Side-chain changes in a minibinder against nitrogen regulatory protein P-II

Target sequence, from nitrogen regulatory protein P-II: MHHRKRIEIVVERVRADDVTDLLDRLGATGWTILPVLSGRGRRGVRLGGDLSGVLDNVVIVCIASEAVTARVLDASDELLGARPAIVSITDCTVLRADHF

Starting sequence of the 83-residue minibinder: MEIRYAVKSFPDGENKLIVERGDEVRELIFLATKKNFTDEDIQELAREVSEVFGGEKVEVLYHSEYAVMYRVGRITIPFLLRR

Co-folded model of the target and the binder:
Amino acid sequence: MHHRKRIEIVVERVRADDVTDLLDRLGATGWTILPVLSGRGRRGVRLGGDLSGVLDNVVIVCIASEAVTARVLDASDELLGARPAIVSITDCTVLRADHF
Amino acid sequence: MEIRYAVKSFPDGENKLIVERGDEVRELIFLATKKNFTDEDIQELAREVSEVFGGEKVEVLYHSEYAVMYRVGRITIPFLLRR
């Protein structure tokens, strides 16, 4: 049993290649891009463009060690660029730590 | 699945944490720059994170000029600091 971080990054589709390239450079062993088919924001005025933004977004999922996770967060300027991002991180466990 | 959360980070250094616990939704918004974020600010922010999670214990897992990361149970809350 090995502890890892599950990193989810929601960015605009045009940013996806930049983010996955960054993840590769920082030592991530893999990632998955999930399309956002539809969505609805539950937040107030701050998320006023949320519905249109969700339609243009993808979710990038990466399971990473704490060290890779720290490197990703330390690359915050490149991770964001000129666009906002939603980042979620959850603890998880994996059966085999050295693959993917 | 009783707690849902998201952190939205913006290029100007604003971070927005939204926490949904059952029917209750709370949010925390802060703007931080790397040059103004002290150890004291990190601890104060930890208390604010605890409040939006309903008073849950929060620990600082990591901080640098570029990010701060908190733990709340199994949840890791990352705030991105610009530059």

The site on the target combined a strand, running from Ala85 to Asp91, with a helical surface bearing Ala70, Leu73, Asp74, Ser76 and Leu80. A loop containing Ala82, Arg83 and Pro84 connected the two. In the starting complex, the binder's first strand paired with the target strand through backbone hydrogen bonds, while its fourth, fifth and sixth strands laid side chains across the site.

Nothing was measured in the laboratory: all structures and effects on binding were computed. Each candidate was made from, and compared with, the best design at that point, called the parent sequence.

Candidate 1. If the binder underwent p.Pro78Val, its complex with the target was predicted to form far less readily. Pro78, in the binder's sixth strand, had rested against target Val87 and Ile89, and with valine no reliable binding arrangement emerged. Both side chains are small and nonpolar, so the shape of the proline ring or its restraint on the backbone probably mattered more than hydrophobicity.

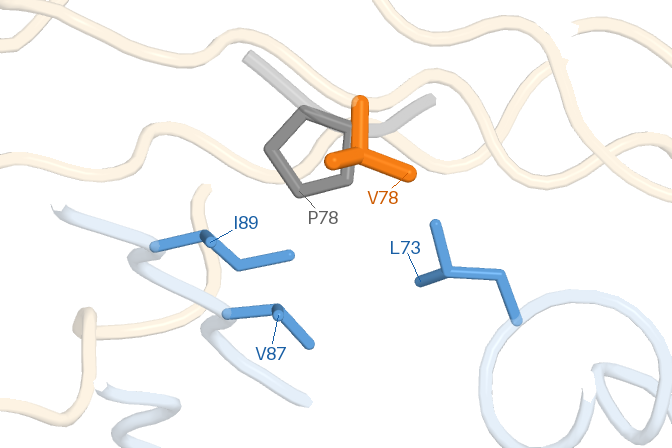
The p.Pro78Val change is overlaid on the parent pose, with the old side chain in gray, the new one in orange, and target Leu73, Val87 and Ile89 in blue. These views use one predicted model apiece and draw its polar contacts as dashes; a bond that most other predictions lack is treated as absent in the text.

Candidate 2. Predicted binding with p.Ser9Pro + p.Thr76Val worsened sharply. Binder Ser9 had touched target Leu80 and shared a backbone hydrogen bond with Ala85, while binder Thr76 lay against target Ile89. The variant could not be placed with confidence. Proline lacks an amide hydrogen and may have disrupted the strand pairing, although the loss of the threonine hydroxyl could also have contributed.

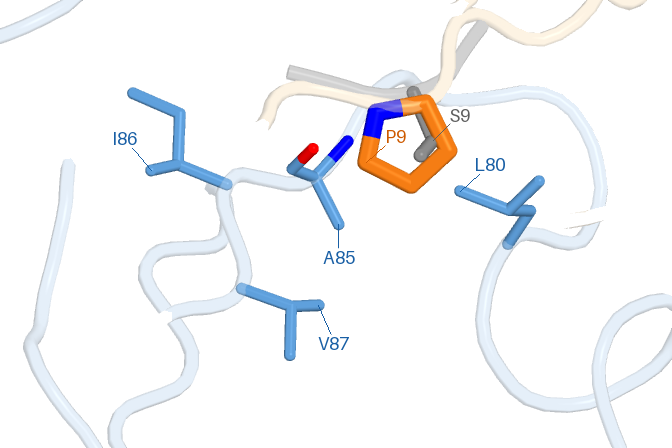
The p.Ser9Pro change is overlaid on the parent pose beside target Leu80, Ala85, Ile86 and Val87.

Candidate 3. For p.Pro11Ala + p.Arg74Asn + p.Leu80Phe, the direction of predicted binding was steeply downward. Binder Pro11 had nestled against the target loop from Ala82 to Pro84, and binder Leu80 against target Ser76 and Leu80. Binder Arg74, in a loop, had no lasting contact. No convincing complex remained, perhaps because alanine loosened the binder's loop or phenylalanine crowded the helical surface.

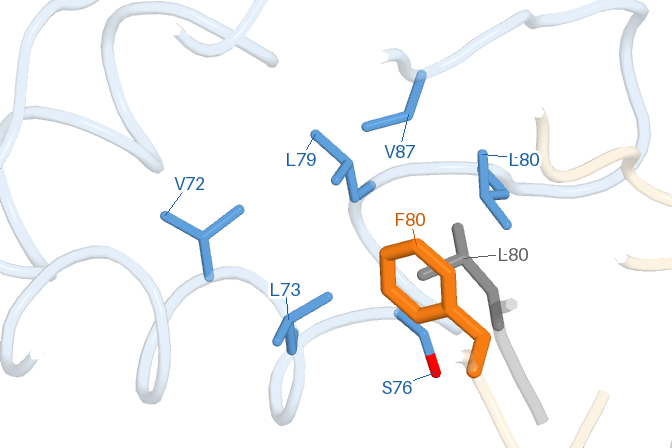
The binder's p.Leu80Phe change is shown among target Leu73, Ser76, Leu80 and Val87.

Candidate 4. The changes examined next were p.Pro11Met + p.Pro78Val, and modelled binding became much worse. Both binder prolines were replaced, one from beside the target loop and one from against target Val87 and Ile89, and the binder's position became uncertain. Since the valine had been damaging by itself, this result said little about methionine.

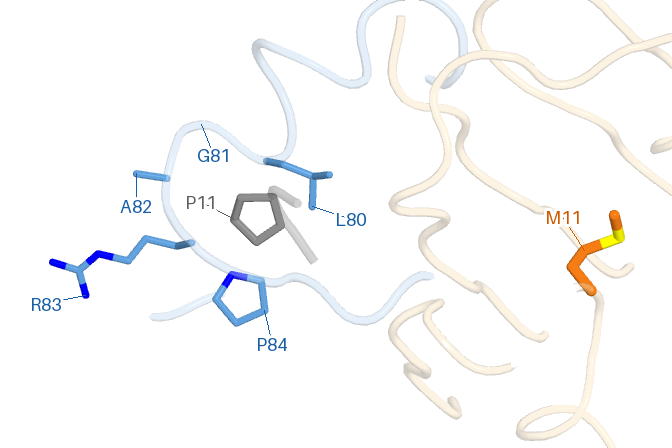
The p.Pro11Met change is overlaid on the parent pose near target Ala82, Arg83 and Pro84.

Candidate 5. Once p.Glu20Ala + p.Met69Glu was introduced, the binder was expected to hold the target far more loosely. Binder Glu20, in the second strand, had made no regular contact, whereas Met69, in the fifth, had leaned on target Leu73 and Ile89. No dependable pose was found. The cost of burying a carboxylate against nonpolar residues was a plausible cause, though that change was not tried alone.

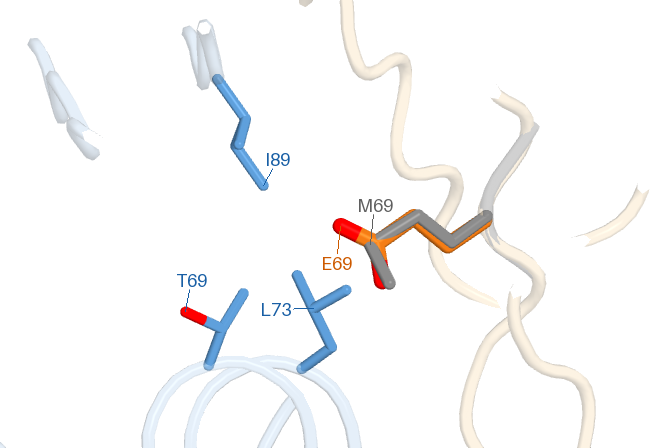
The p.Met69Glu change is overlaid on the parent pose with target Thr69, Leu73 and Ile89.

Candidate 6. Calculations indicated that p.Pro11Lys strongly disfavored complex formation. The fit of binder Pro11 against target Ala82, Arg83 and Pro84 gave way to an ill-defined complex. This single change suggested that the binder's loop benefited from a compact, rigid residue, a reading consistent with the earlier alanine and methionine candidates.

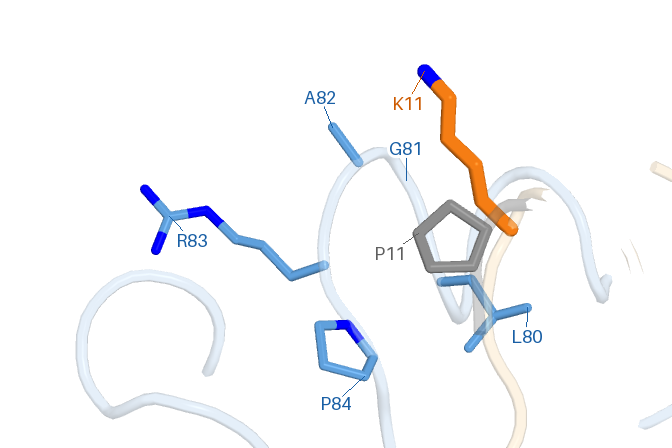
The p.Pro11Lys change is overlaid on the parent pose alongside target residues Leu80 to Pro84.

Candidate 7. If the binder carried p.Val7Lys, the complex was predicted to form much less readily. Binder Val7 had paired with target Val87 through the backbone, and the variant found no settled position. Lysine can make the same backbone bond, so the contact alone did not explain the loss. Valine's branched side chain favors strand geometry and may have kept that backbone aligned.

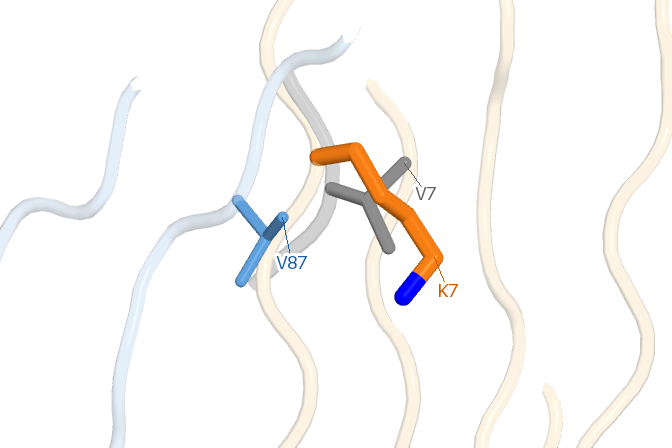
The p.Val7Lys change is overlaid on the parent pose next to target Val87.

Candidate 8. Computed binding with p.Met69Phe + p.Arg74Asn deteriorated greatly. Binder Met69 had fitted against target Leu73 and Ile89, while binder Arg74 had no steady partner, and the variant gave no trustworthy complex. A rigid ring may have fitted less well than flexible methionine, but an effect of the asparagine could not be excluded.

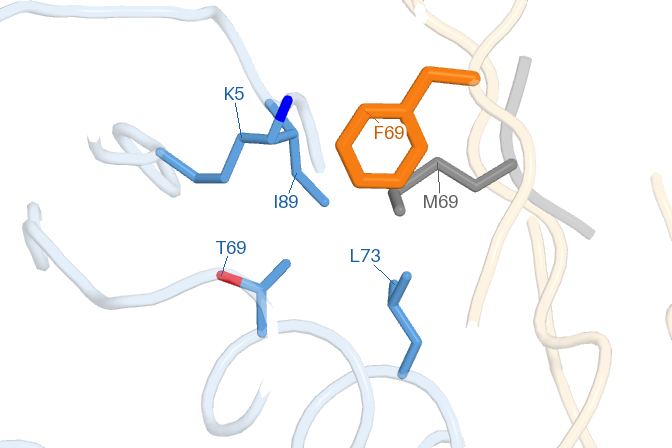
The p.Met69Phe change is shown with target Lys5, Thr69, Leu73 and Ile89.

Candidate 9. For p.Glu14Gln + p.Leu61Trp + p.Arg83Tyr, predicted binding moved upward. Leu61, in the binder's fourth strand, had only grazed target Lys5, whereas the broader tryptophan lay against Lys5, Glu66 and Thr69. Binder position 14 had no stable contact before or after. Backbone hydrogen bonds from binder position 83 to target Asp77 and from binder Leu81 to target Ser76 disappeared. The added packing may have offset these losses, but no change was isolated. All three entered the parent sequence.

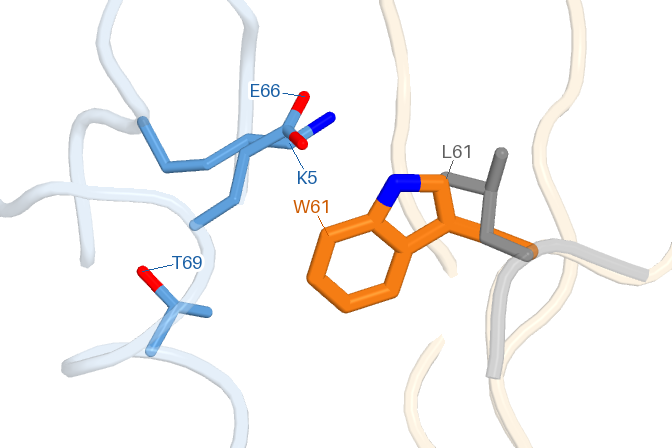
The p.Leu61Trp change is shown with target Lys5, Glu66 and Thr69.

Candidate 10. The next pair was p.Lys8Met + p.Phe10Val, with which modelled binding fell steeply. In the binder's first strand, Lys8 had lain along target Pro84 and Ile86, and Phe10 had also covered Pro84. The variant could not be positioned reliably. Valine may have been too short to replace the ring, or the lysine's charge may have mattered.

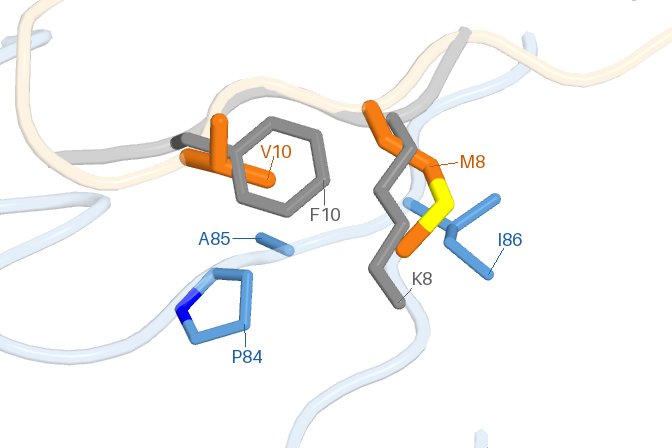
The p.Lys8Met + p.Phe10Val changes are overlaid on the parent pose beside target Pro84, Ala85 and Ile86.

Candidate 11. Once p.Phe37Tyr + p.Arg71Lys was introduced, the binder was predicted to grip the target more tightly. Arg71, in the binder's fifth strand, had sat near the like-charged target Lys5 and, in this parent sequence, lacked its original salt bridge to target Asp91. Lysine made that bridge while remaining near Lys5. The charge pairing offered a likely explanation, although binder loop position 37, which made no steady contact in either form, could have acted indirectly. Both changes were carried forward.

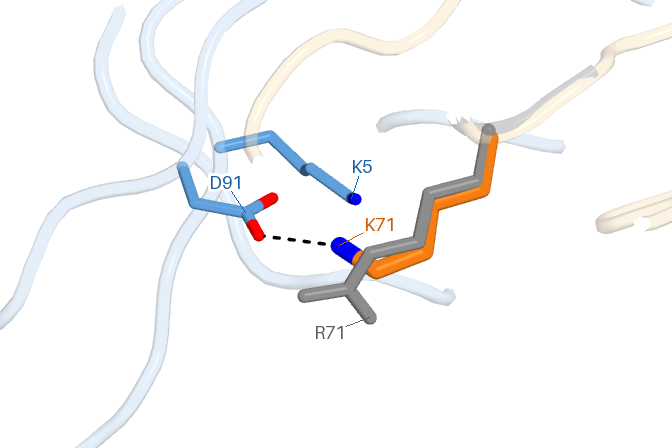
The p.Arg71Lys change is shown with target Lys5 and Asp91.

Candidate 12. Calculations indicated that p.Trp61Leu + p.Tyr83Arg favored complex formation. Both changes restored starting residues. Binder Leu61 merely brushed target Lys5 and Glu66, where tryptophan had packed, and binder Arg83 came only lightly against target Asp77. Elsewhere, binder Ser9, Pro11 and Tyr66 lost contacts with target Leu80, Pro84 and Ser76, respectively. The contacts did not explain the gain, which cast doubt on the tryptophan's role in candidate 9. This became the parent sequence, retaining Gln14, Tyr37 and Lys71.

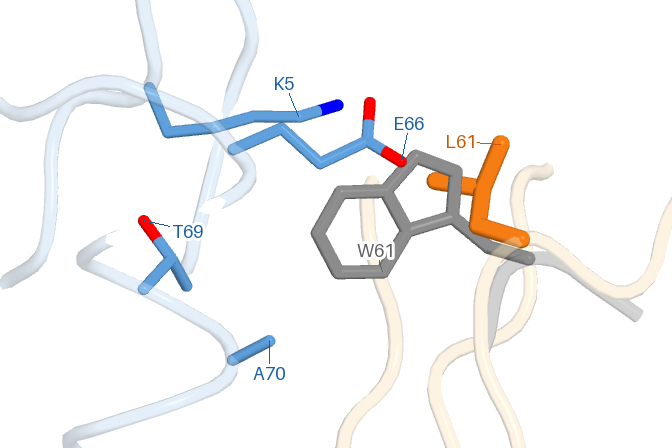
The p.Trp61Leu change is shown with target Lys5, Glu66, Thr69 and Ala70.

Candidate 13. If the binder underwent p.Ala67Val, the complex was expected to form far less readily. Ala67, in the binder's fifth strand, had sat directly against target Leu73, and valine left no credible pose. The close fit probably had no room for a branched side chain, even a nonpolar one.

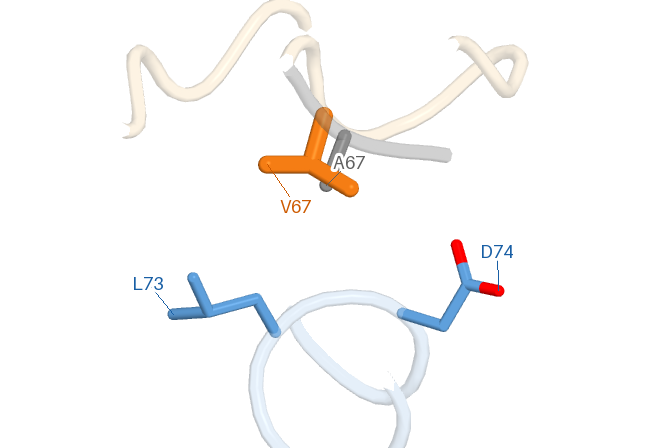
The p.Ala67Val change is shown with target Leu73 and Asp74.

Candidate 14. Predicted binding with p.Tyr5Thr improved. In the parent sequence, Tyr5 of the first strand had rested on target Ser88 and Thr90 and hydrogen-bonded to the backbone of Ile89. Threonine instead made a hydrogen bond through its own backbone to target Ser88. Being smaller and well suited to strands, it may have let the two chains align more comfortably. The change was kept.

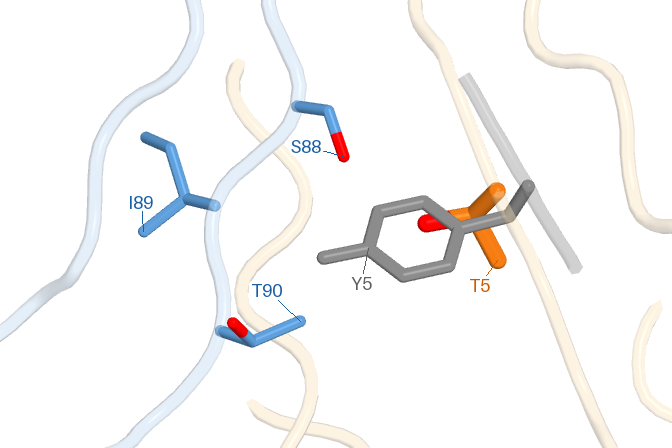
The p.Tyr5Thr change is shown with target Ser88, Ile89 and Thr90.

Candidate 15. For p.Ile18Glu, computed binding turned sharply downward. Ile18, in the binder's second strand, had pressed against Arg43 in a target loop. Glutamate might have been expected to pair with that arginine, yet no well-defined complex resulted. Isoleucine probably supplied nonpolar packing or strand stability that an opposite charge could not replace.

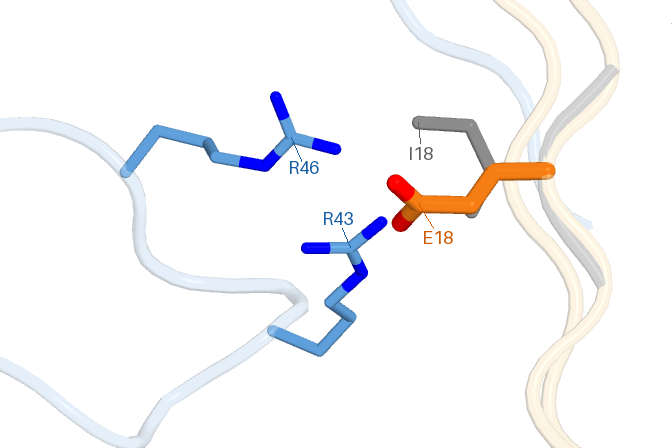
The p.Ile18Glu change is overlaid on the parent pose near target Arg43 and Arg46.

Candidate 16. The changes considered here were p.Ser9Gln + p.Tyr66Asn, and predicted binding worsened greatly. The backbone partner of binder position 9 switched from target Ala85 to Val87. Binder Asn66, in a loop, kept the tyrosine's contact with target Asp74 and added a hydrogen bond to its backbone. The switch suggested that the paired strands had slipped into a less favorable register, though neither change could be blamed alone.

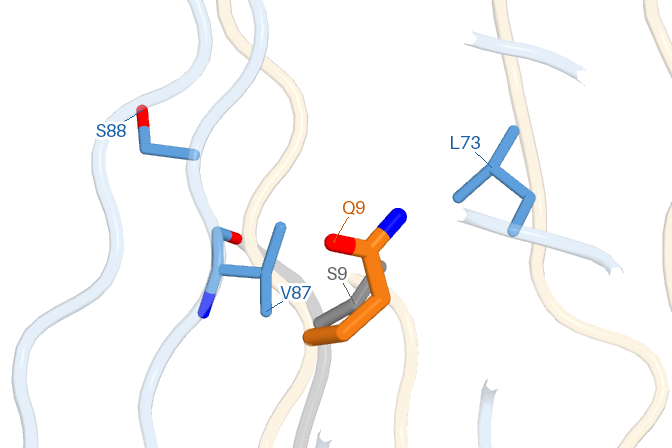
The p.Ser9Gln change is shown with target Leu73, Val87 and Ser88, with the parent binder overlaid on the new pose.

Candidate 17. Once p.Tyr66Met was introduced, the binder was predicted to bind about as before. Methionine lay against target Asp74 as tyrosine had, suggesting that this contact did not require an aromatic ring. The parent sequence kept Tyr66.

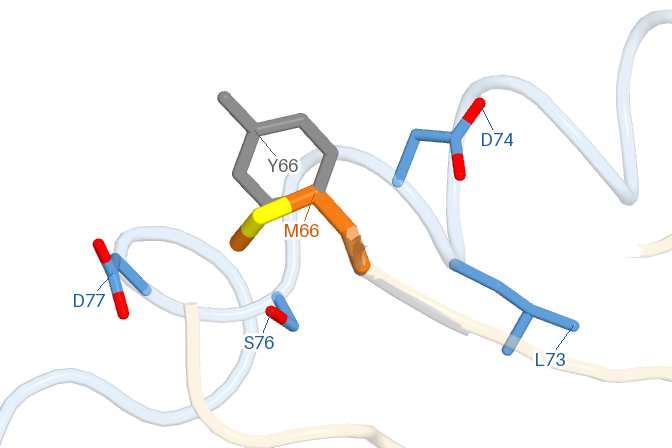
The p.Tyr66Met change is shown with target Leu73, Asp74, Ser76 and Asp77.

Candidate 18. Calculations indicated that p.Ser9Tyr + p.Arg74Ser heavily disfavored complex formation. Binder Ser9 had paired with target Ala85, and in this parent sequence binder Arg74 hydrogen-bonded to the backbone of target Asp91. The variant's placement was unresolved. Either end of the strand pairing could have suffered, through tyrosine's bulk at one or serine's short reach at the other.

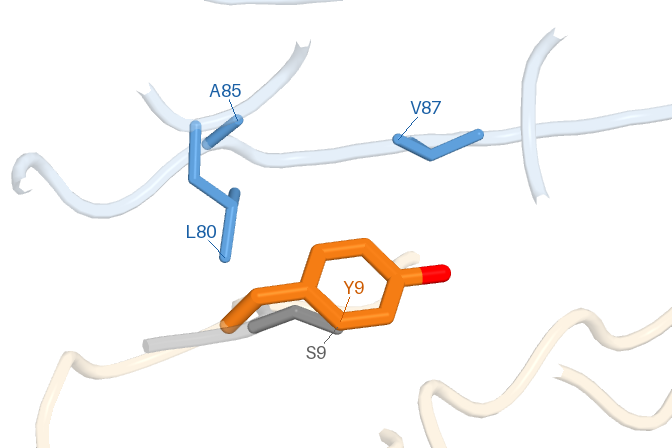
The p.Ser9Tyr change is overlaid on the parent pose beside target Leu80, Ala85 and Val87.

The best design overall was candidate 14, which was predicted to bind far better than the start and had a confidently modelled interface. Its net changes were p.Tyr5Thr + p.Glu14Gln + p.Phe37Tyr + p.Arg71Lys.

Final sequence: MEIRTAVKSFPDGQNKLIVERGDEVRELIFLATKKNYTDEDIQELAREVSEVFGGEKVEVLYHSEYAVMYKVGRITIPFLLRR

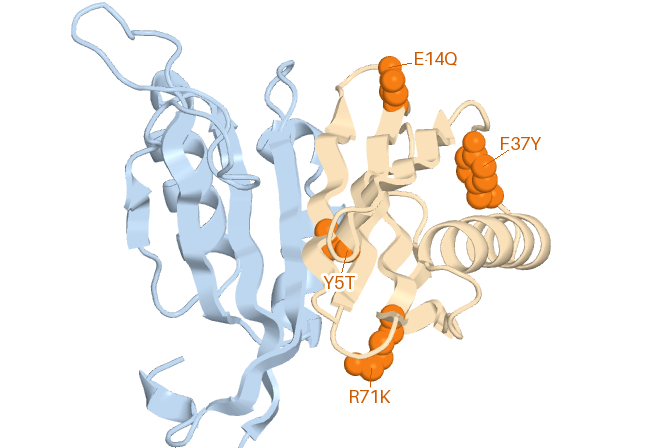
The whole final complex is shown with the target in pale blue, the binder in pale orange and the side chains that differ from the start as orange spheres.

The predictions favored a binder that engaged the target strand through its backbone, with binder Thr5, Val7, Ser9, Arg74 and Thr76 bonding to target Ser88, Val87, Ala85, Asp91 and Ile89, respectively. Compact, branched residues suited binder positions 5 and 7. Serine appeared safest at 9, although every replacement there came with another change.

Around that pairing, the models favored closely fitted nonpolar side chains on the binder: a small Ala67, a flexible Met69, Pro78 and Leu80 around target Leu73, Phe10 and Pro11 on the connecting loop, and Ile18 on target Arg43. Binder Lys8 added packing on target Pro84 and Ile86. Polar support came from binder Tyr62 and Ser64 at target Asp74 and from a positive side chain at binder position 71 facing target Asp91, while binder position 66 accepted tyrosine or methionine.

The predictions argued most clearly against replacing the binder's prolines at 11 and 78, enlarging Ala67, or putting lysine at 7 or glutamate at 18. Combined changes also counselled caution with charge or an aromatic ring at 69. Overall, they favored close fit and preserved strand alignment over added bulk.